# Design review of a minibinder against a cupin domain-containing protein

The target was a cupin domain-containing protein from Actinomycetes.

Target sequence: METKFSPEDHIHNLLDGVRRAMYDDAGVELEDIFGVSGSRAEALPDLTIGLDRIVMLPGTAFPLHVHPGAHLLYVLDGRGGLRVDGQDYVLERGDSIYVPADYPHGVQGPVDDRPLEFLAFGVPHHEVDSTTRMVLVRDDETVTS

Starting binder sequence: MRKITLEQVDNTTVTVPIEESEVYTFPEEKKDKNGKPYRKATVVYDGLFYAVRVPVKDIELLQ

A model of the two together, with the target as the first chain:
Amino acid sequence: METKFSPEDHIHNLLDGVRRAMYDDAGVELEDIFGVSGSRAEALPDLTIGLDRIVMLPGTAFPLHVHPGAHLLYVLDGRGGLRVDGQDYVLERGDSIYVPADYPHGVQGPVDDRPLEFLAFGVPHHEVDSTTRMVLVRDDETVTS
Amino acid sequence: MRKITLEQVDNTTVTVPIEESEVYTFPEEKKDKNGKPYRKATVVYDGLFYAVRVPVKDIELLQ
């Protein structure tokens, strides 16, 4: 558990950071989508929390997936859609979204020339380039989406 | 009503009525695995957003 403050480790400007590729659970890179790692810590015994910036360039989508933990999202810029239960909910600057653990969702967009950018606060946290951060929901002959 | 079938970025397809859809095309021209030019687009129809690839030859159909 992190018990002291370290400015070098604990202060990050997410608007000015290293872009990291993101991957699906099969290790396939998501085209034109990247993350910037921010602050993260073991906030309680066996519980890591973290805050990252996710950037989706125009004409991209996160396929339908779940996270092993819950996420809070905050939209920094751009417009798109959050796909939940067969419906899209408009995402726009200033929106705060709670995504429950293991709840299927996707992100569609952006709808303009500006990237869709959002913060993602994960509980527990998974690194932006981890293949365990998102688990795709895949159709098969016995499953309906 | 005229409809168009487009490939989504997840390699599935979607068919939308052109006159009832909002279409946002993006300027960067890319090439598919067969070397054919396309532009990315977002199509909004019936409250759903679709991230699609549009062959350059079909861009005029979406205007």
């Amino acid at each position: 558990m992190e018990t002291k403050f370290s400015p070098e480790d604990h202060i990050h400007n997410l608007l000015d950071g290293v872009r990291r590729a993101m991957y699906d659970d099969a290790g396939v890179e998501l085209e034109d989508i990247f993350g910037v790692s921010g602050s993260r810590a073991e906030a309680l015994p066996d519980l890591t929390i973290g805050l990252d910036r996710i950037v989706m360039l125009p004409g991209t989508a996160f396929p339908l997936h779940v996270h092993p933990g819950a996420h809070l999202l905050y939209v920094l810029d751009g417009r798109g859609g959050l796909r939940v239960d067969g419906q899209d909910y408009v995402l726009e600057r200033g929106d705060s979204i709670y995504v429950p653990a293991d709840y299927p969702h996707g992100v569609q967009g952006p709808v303009d020339d500006r990237p869709l950018e959002f913060l993602a606060f994960g509980v527990p946290h998974h690194e932006v380039d981890s293949t365990t951060r998102m688990v795709l929901v895949r159709d098969d002959e016995t499953v309906t989406s | 009503m005229r409809k168009i079938t487009l490939e989504q970025v997840d390699n599935t397809t979607v068919t939308v009525p052109i006159e009832e859809s909002e279409v946002y095309t993006f300027p960067e021209e890319k090439k598919d695995k067969n070397g054919k030019p396309y532009r990315k687009a977002t199509v909004v129809y019936d409250g759903l957003f679709y991230a699609v690839r549009v062959p350059v030859k079909d861009i005029e159909l979406l205007q």

All structures and outcomes described here were predicted by computation, not measured.

## Phenylalanine in place of Val44, arginine in place of Leu48

With phenylalanine in place of Val44 and arginine in place of Leu48, the design was predicted to be an inferior binder. Leu48 had rested against the target's Arg83, Gln87 and Asp88, while Val44 only grazed target Val111. The variant could not be placed reliably, so its contacts offered no explanation. The starting design remained the current lead.

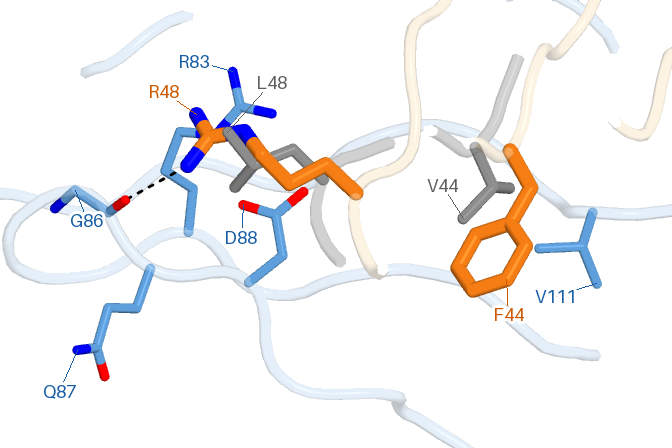
Arginine in place of Leu48 and phenylalanine in place of Val44 near target Arg83, Asp88 and Val111, with old side chains gray, new ones orange and target residues blue. These views use one predicted model apiece and draw its polar contacts as dashes; the discussion ignores those that don't recur across predictions.

## Alanine in place of Phe26

When alanine was put in place of Phe26, predicted affinity rose. The binder's loop phenylalanine had touched target Pro58, Gly59, Val111 and Asp112; alanine reached only Pro58. However, binder Tyr24 gained contact with target Asp112, and binder Phe49 gained a backbone hydrogen bond to target Gln108. Removing the ring may have let these residues settle better. This variant became the current lead.

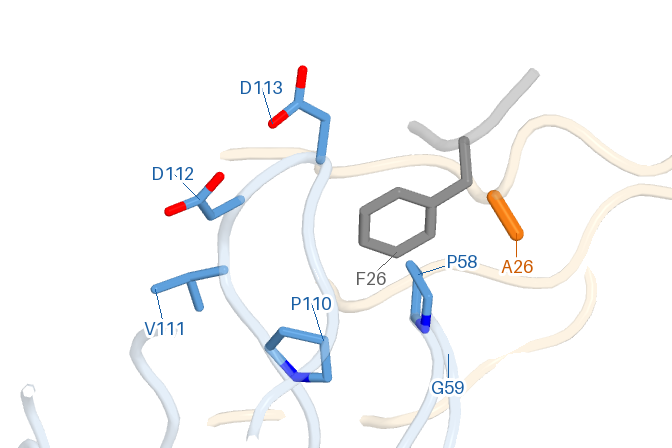
Alanine in place of Phe26, with target Pro58, Gly59, Val111 and Asp112.

## Isoleucine in place of Lys40

The binder bearing isoleucine in place of Lys40 was predicted to fall far short of the current lead. Lys40 had formed salt bridges with target Glu31 and Asp32 and lain against Gly59. No dependable complex emerged, plausibly because a hydrocarbon side chain could not pair with those acids. Lysine stayed.

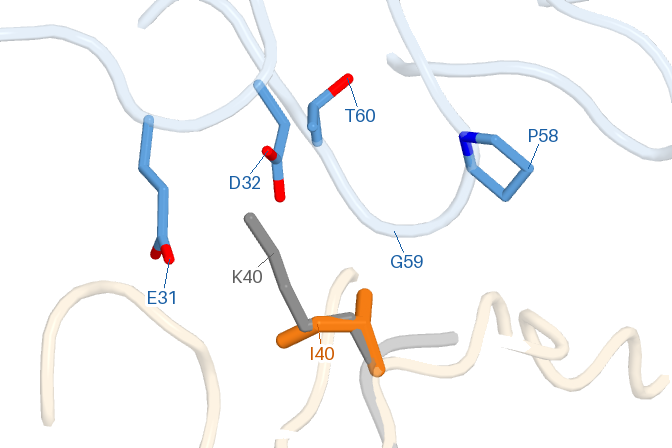
Isoleucine in place of Lys40, overlaid on the earlier pose beside target Glu31, Asp32 and Gly59.

## Asparagine in place of Gly47, proline in place of Ala51

Our model estimated that asparagine in place of Gly47 and proline in place of Ala51 left binding about the same. Asparagine, like glycine, only skimmed target Asp88. Proline touched target Gly59, Thr60 and Ala61, around the spot alanine had occupied, without evident benefit. Neither substitution was kept.

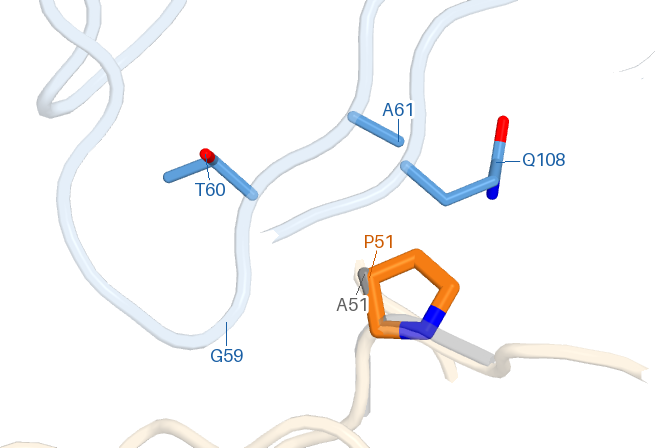
Proline in place of Ala51, with target Gly59, Thr60 and Ala61.

## Leucine, arginine, serine and phenylalanine at 9, 30, 42 and 44

Bearing leucine in place of Val9, arginine in place of Lys30, serine in place of Thr42 and phenylalanine in place of Val44, the binder was expected to bind more strongly. Leu9 reached target Thr60, and Phe44 covered target Val90 and Val111, a hydrophobic pair suited to an aromatic ring. Arg30 preserved the salt bridges to target Glu31 and Asp32, and Ser42 the hydrogen bonds to the target backbone at Gly59 and Pro110.

Elsewhere, binder Glu22 gained a salt bridge to target Arg79, and binder Tyr24 met target Asp113. Binder Phe49 reached target Val90 but lost its hydrogen bond to Gln108. Added packing probably helped, though this variant could not assign credit to any one substitution. All four entered the current lead.

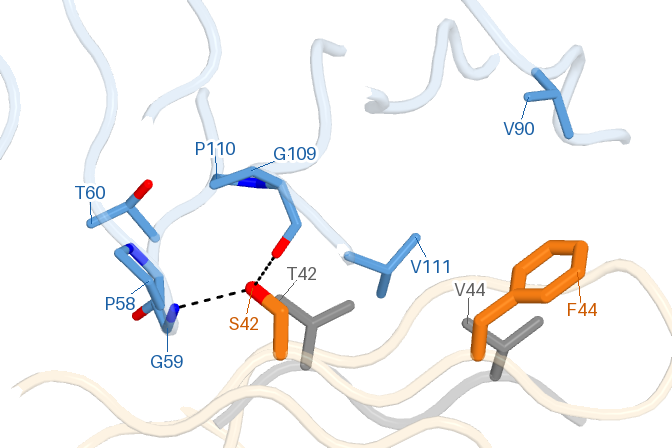
Serine in place of Thr42 and phenylalanine in place of Val44, with target Gly59, Val90, Pro110 and Val111.

## Glutamine in place of Leu9 and Arg30

Glutamine in place of both Leu9 and Arg30 rendered the modelled binder much less potent at binding. Its position on the target was uncertain. Neutral glutamine could not reproduce Arg30's salt bridges to target Glu31 and Asp32, and may have suited target Thr60 less well than leucine. Either change could have been responsible, and both were dropped.

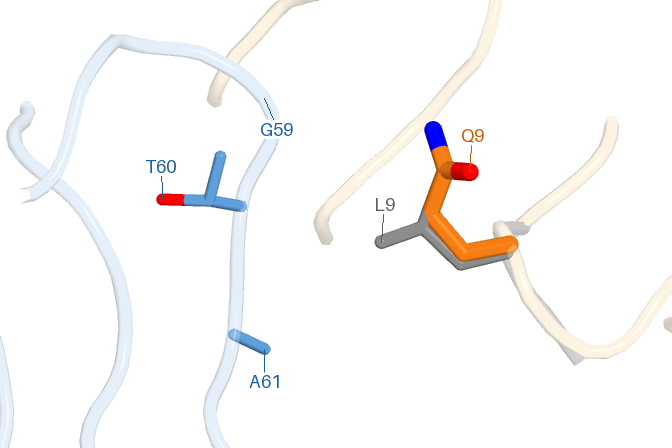
Glutamine in place of Leu9, overlaid on the earlier pose beside target Gly59, Thr60 and Ala61.

## Methionine in place of Phe49

With methionine in place of Phe49, the design was predicted to be a far poorer binder. Phe49 had nestled among target Gly80, Gly81, Asp88, Val90, Gln108 and Val111, with backbone hydrogen bonds to Arg83 and Asp88. The variant found no convincing fit, suggesting that a flexible chain could not replace the broad, rigid ring. Phenylalanine stayed.

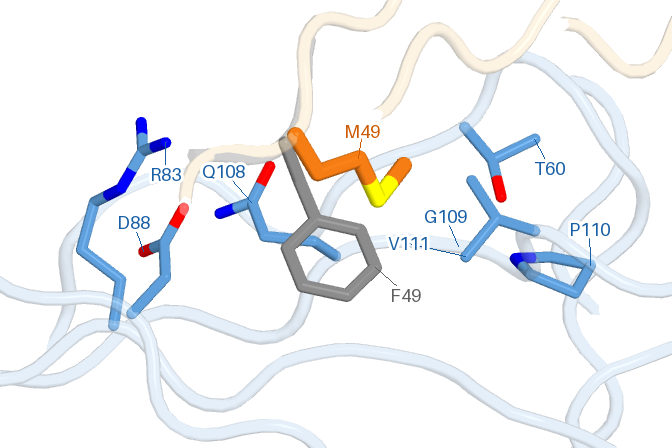
Methionine in place of Phe49, overlaid on the earlier pose beside target Arg83, Asp88, Gln108 and Val111.

## Aspartate, phenylalanine, asparagine and serine at 22, 24, 44 and 51

When the binder took aspartate in place of Glu22, phenylalanine in place of Tyr24, asparagine in place of Phe44 and serine in place of Ala51, computed affinity fell sharply. Without a trustworthy pose, the causes could only be guessed. Aspartate had less reach toward target Arg79, and polar asparagine seemed ill suited to target Val90 and Val111. The binder also lost a hydroxyl from the ring beside target Asp112 and gained one near target Thr60. None was kept.

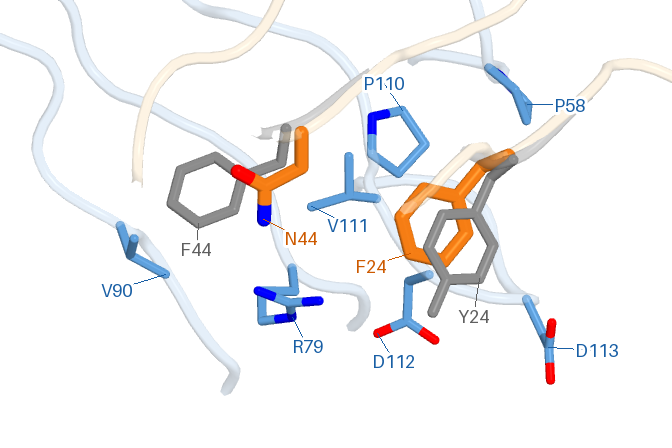
Phenylalanine in place of Tyr24 and asparagine in place of Phe44, overlaid on the earlier pose beside target Val90, Val111, Asp112 and Asp113.

## Arginine in place of Leu48

The binder bearing arginine in place of Leu48 was predicted to outperform the current lead. Leucine had leaned on target Asp88. Arginine lay along target Arg83 and hydrogen-bonded to the backbone of target Gly86, which apparently outweighed the nearby like charge. It was carried forward. Arg48 and Phe44 together had fared worse in the starting design, so their value seemed to depend on the surrounding sequence.

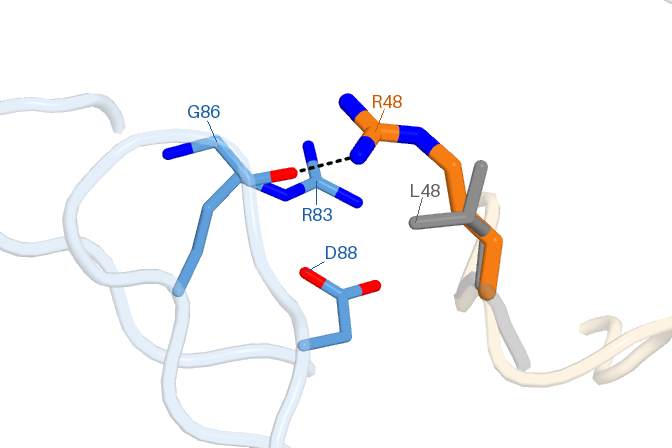
Arginine in place of Leu48, with target Arg83, Gly86 and Asp88.

## Arginine in place of Ser42

Our model estimated that arginine in place of Ser42 greatly diminished binding. Serine had hydrogen-bonded to the target backbone at Gly59 and Pro110. The variant had no reliable placement, probably because so close an approach left little room for arginine. Serine stayed.

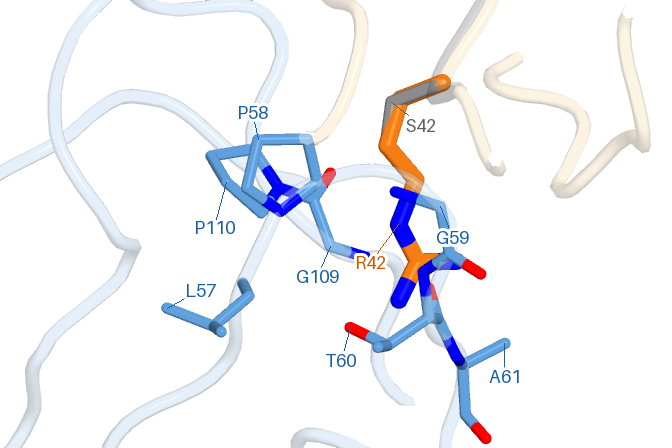
Arginine in place of Ser42, overlaid on the earlier pose beside target Gly59 and Pro110.

## Valine in place of Ser42

Bearing valine in place of Ser42, the binder was expected to bind far less strongly. Valine fitted against target Gly59, Gly109, Pro110 and Val111, but serine's hydrogen bonds were gone. Similarly shaped threonine had made those bonds, which pointed to the missing hydroxyl more than to bulk. The current lead was unchanged.

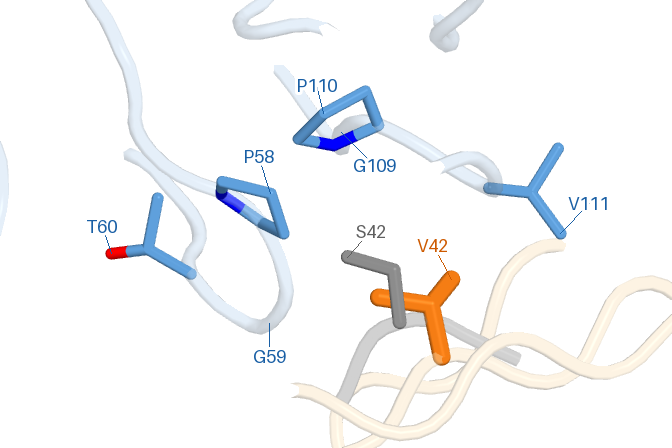
Valine in place of Ser42, with target Gly59, Gly109, Pro110 and Val111.

## Threonine in place of Lys3, phenylalanine in place of Thr25

Threonine in place of Lys3 and phenylalanine in place of Thr25 rendered the modelled binder more potent at binding. Neither residue at position 3 engaged the target consistently, and both at position 25 merely brushed target Pro58. Binder Ala26 and Ala51 lost contact with target Pro58 and Gly59, respectively. The contacts did not explain the gain, but both substitutions entered the current lead.

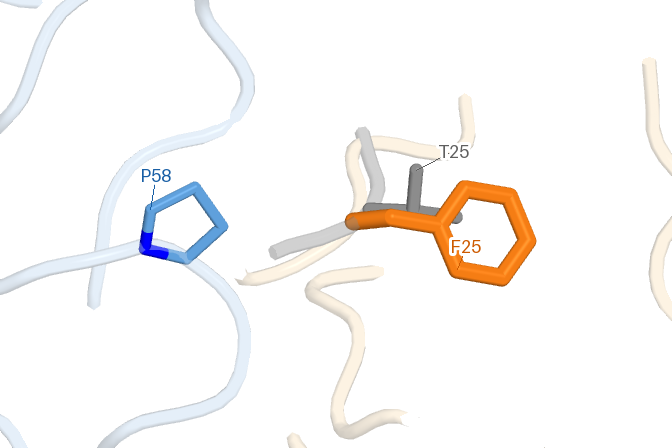
Phenylalanine in place of Thr25, with target Pro58.

## Valine in place of Phe44

With valine back in place of Phe44, the design was predicted to be a much weaker binder. Valine touched target Val111 but no longer reached Val90, and binder Tyr24 lost target Asp113. A new salt bridge from binder Arg48 to target Asp88 did not compensate. This reversal isolated the value of Phe44, which likely came from spanning both target valines. Phenylalanine stayed.

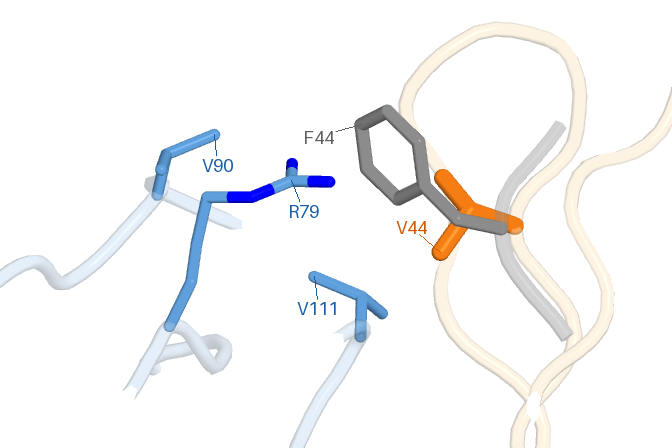
Valine in place of Phe44, with target Arg79, Val90 and Val111.

## Threonine in place of Glu22, isoleucine in place of Lys40

When threonine went in place of Glu22 and isoleucine in place of Lys40, predicted affinity dropped steeply. The binding arrangement was unresolved. The substitutions removed charged partners for target Arg79, Glu31 and Asp32. Since isoleucine alone had already been very costly, the importance of binder Glu22 remained unclear. Both were dropped.

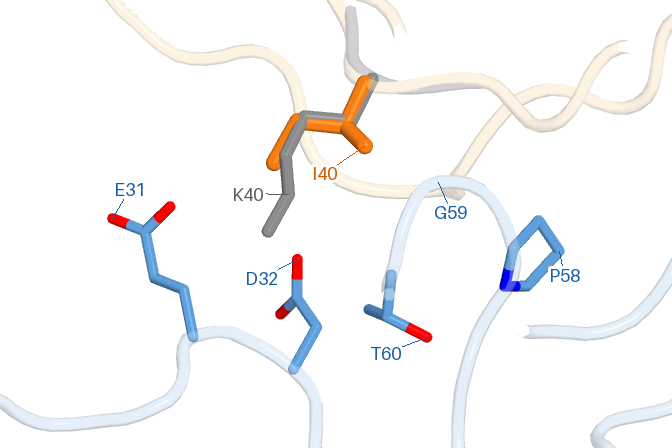
Isoleucine in place of Lys40, superimposed on the earlier pose near target Glu31, Asp32 and Gly59.

## Alanine in place of Ser42, glycine in place of Ala51

The binder bearing alanine in place of Ser42 and glycine in place of Ala51 was predicted to trail the current lead by a wide margin. It gave no credible complex. Alanine lacked the hydroxyl for target Gly59 and Pro110, while glycine removed the methyl group against target Thr60 and may have loosened the binder's strand. Neither was kept.

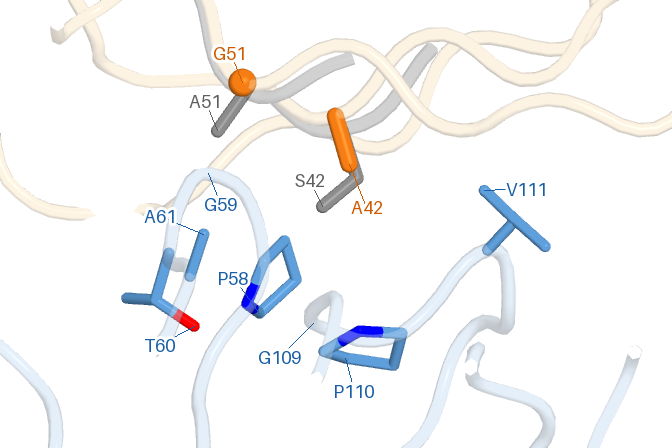
Alanine in place of Ser42 and glycine in place of Ala51, overlaid on the earlier pose beside target Gly59, Thr60 and Pro110.

## Tyrosine in place of Gly47, tryptophan in place of Phe49

Our model estimated that tyrosine in place of Gly47 and tryptophan in place of Phe49 severely reduced binding. Tyrosine hardly met target Asp88, and tryptophan retained phenylalanine's partners. Binder Arg48 gained a salt bridge to target Asp88, but binder Phe44 lost target Val90. The larger indole may have displaced Phe44, although tyrosine could also have contributed. Both were dropped.

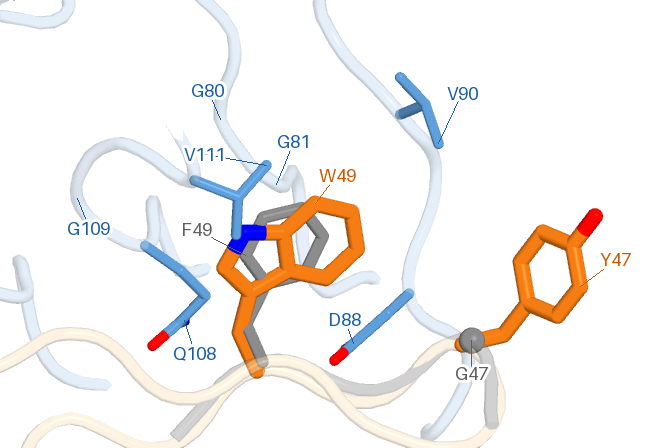
Tryptophan in place of Phe49 and tyrosine in place of Gly47, with target Asp88, Val90, Gln108 and Val111.

## The final design and what the predictions favored

The best design, predicted to bind far better than the start, carried the substitutions to Thr3, Leu9, Phe25, Ala26, Arg30, Ser42, Phe44 and Arg48. Its interface was modelled with confidence.

Final binder sequence: MRTITLEQLDNTTVTVPIEESEVYFAPEERKDKNGKPYRKASVFYDGRFYAVRVPVKDIELLQ

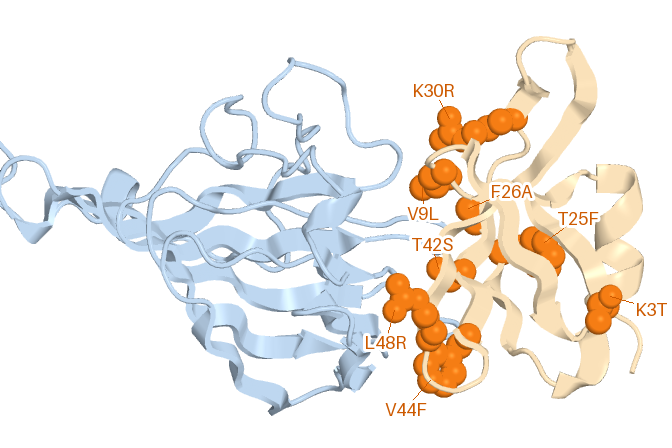
The final complex, with the target pale blue, the binder pale orange and side chains that differ from the start as orange spheres.

The predictions favored phenylalanine at binder positions 44 and 49 against target Val90 and Val111, and a small hydroxyl side chain at 42 for the target backbone at Gly59 and Pro110. They favored lysine at 40, and probably a positive charge at 30, facing target Glu31 and Asp32. Alanine suited binder position 26, and arginine suited 48 in the later sequence. Binder Leu9, Glu22, Tyr24 and Ala51 made supporting contacts whose individual worth was not isolated.

The predictions argued against removing the positive charge at 40, shrinking Phe44, replacing Phe49 with methionine or possibly tryptophan, and giving position 42 a bulky side chain or one without a hydroxyl.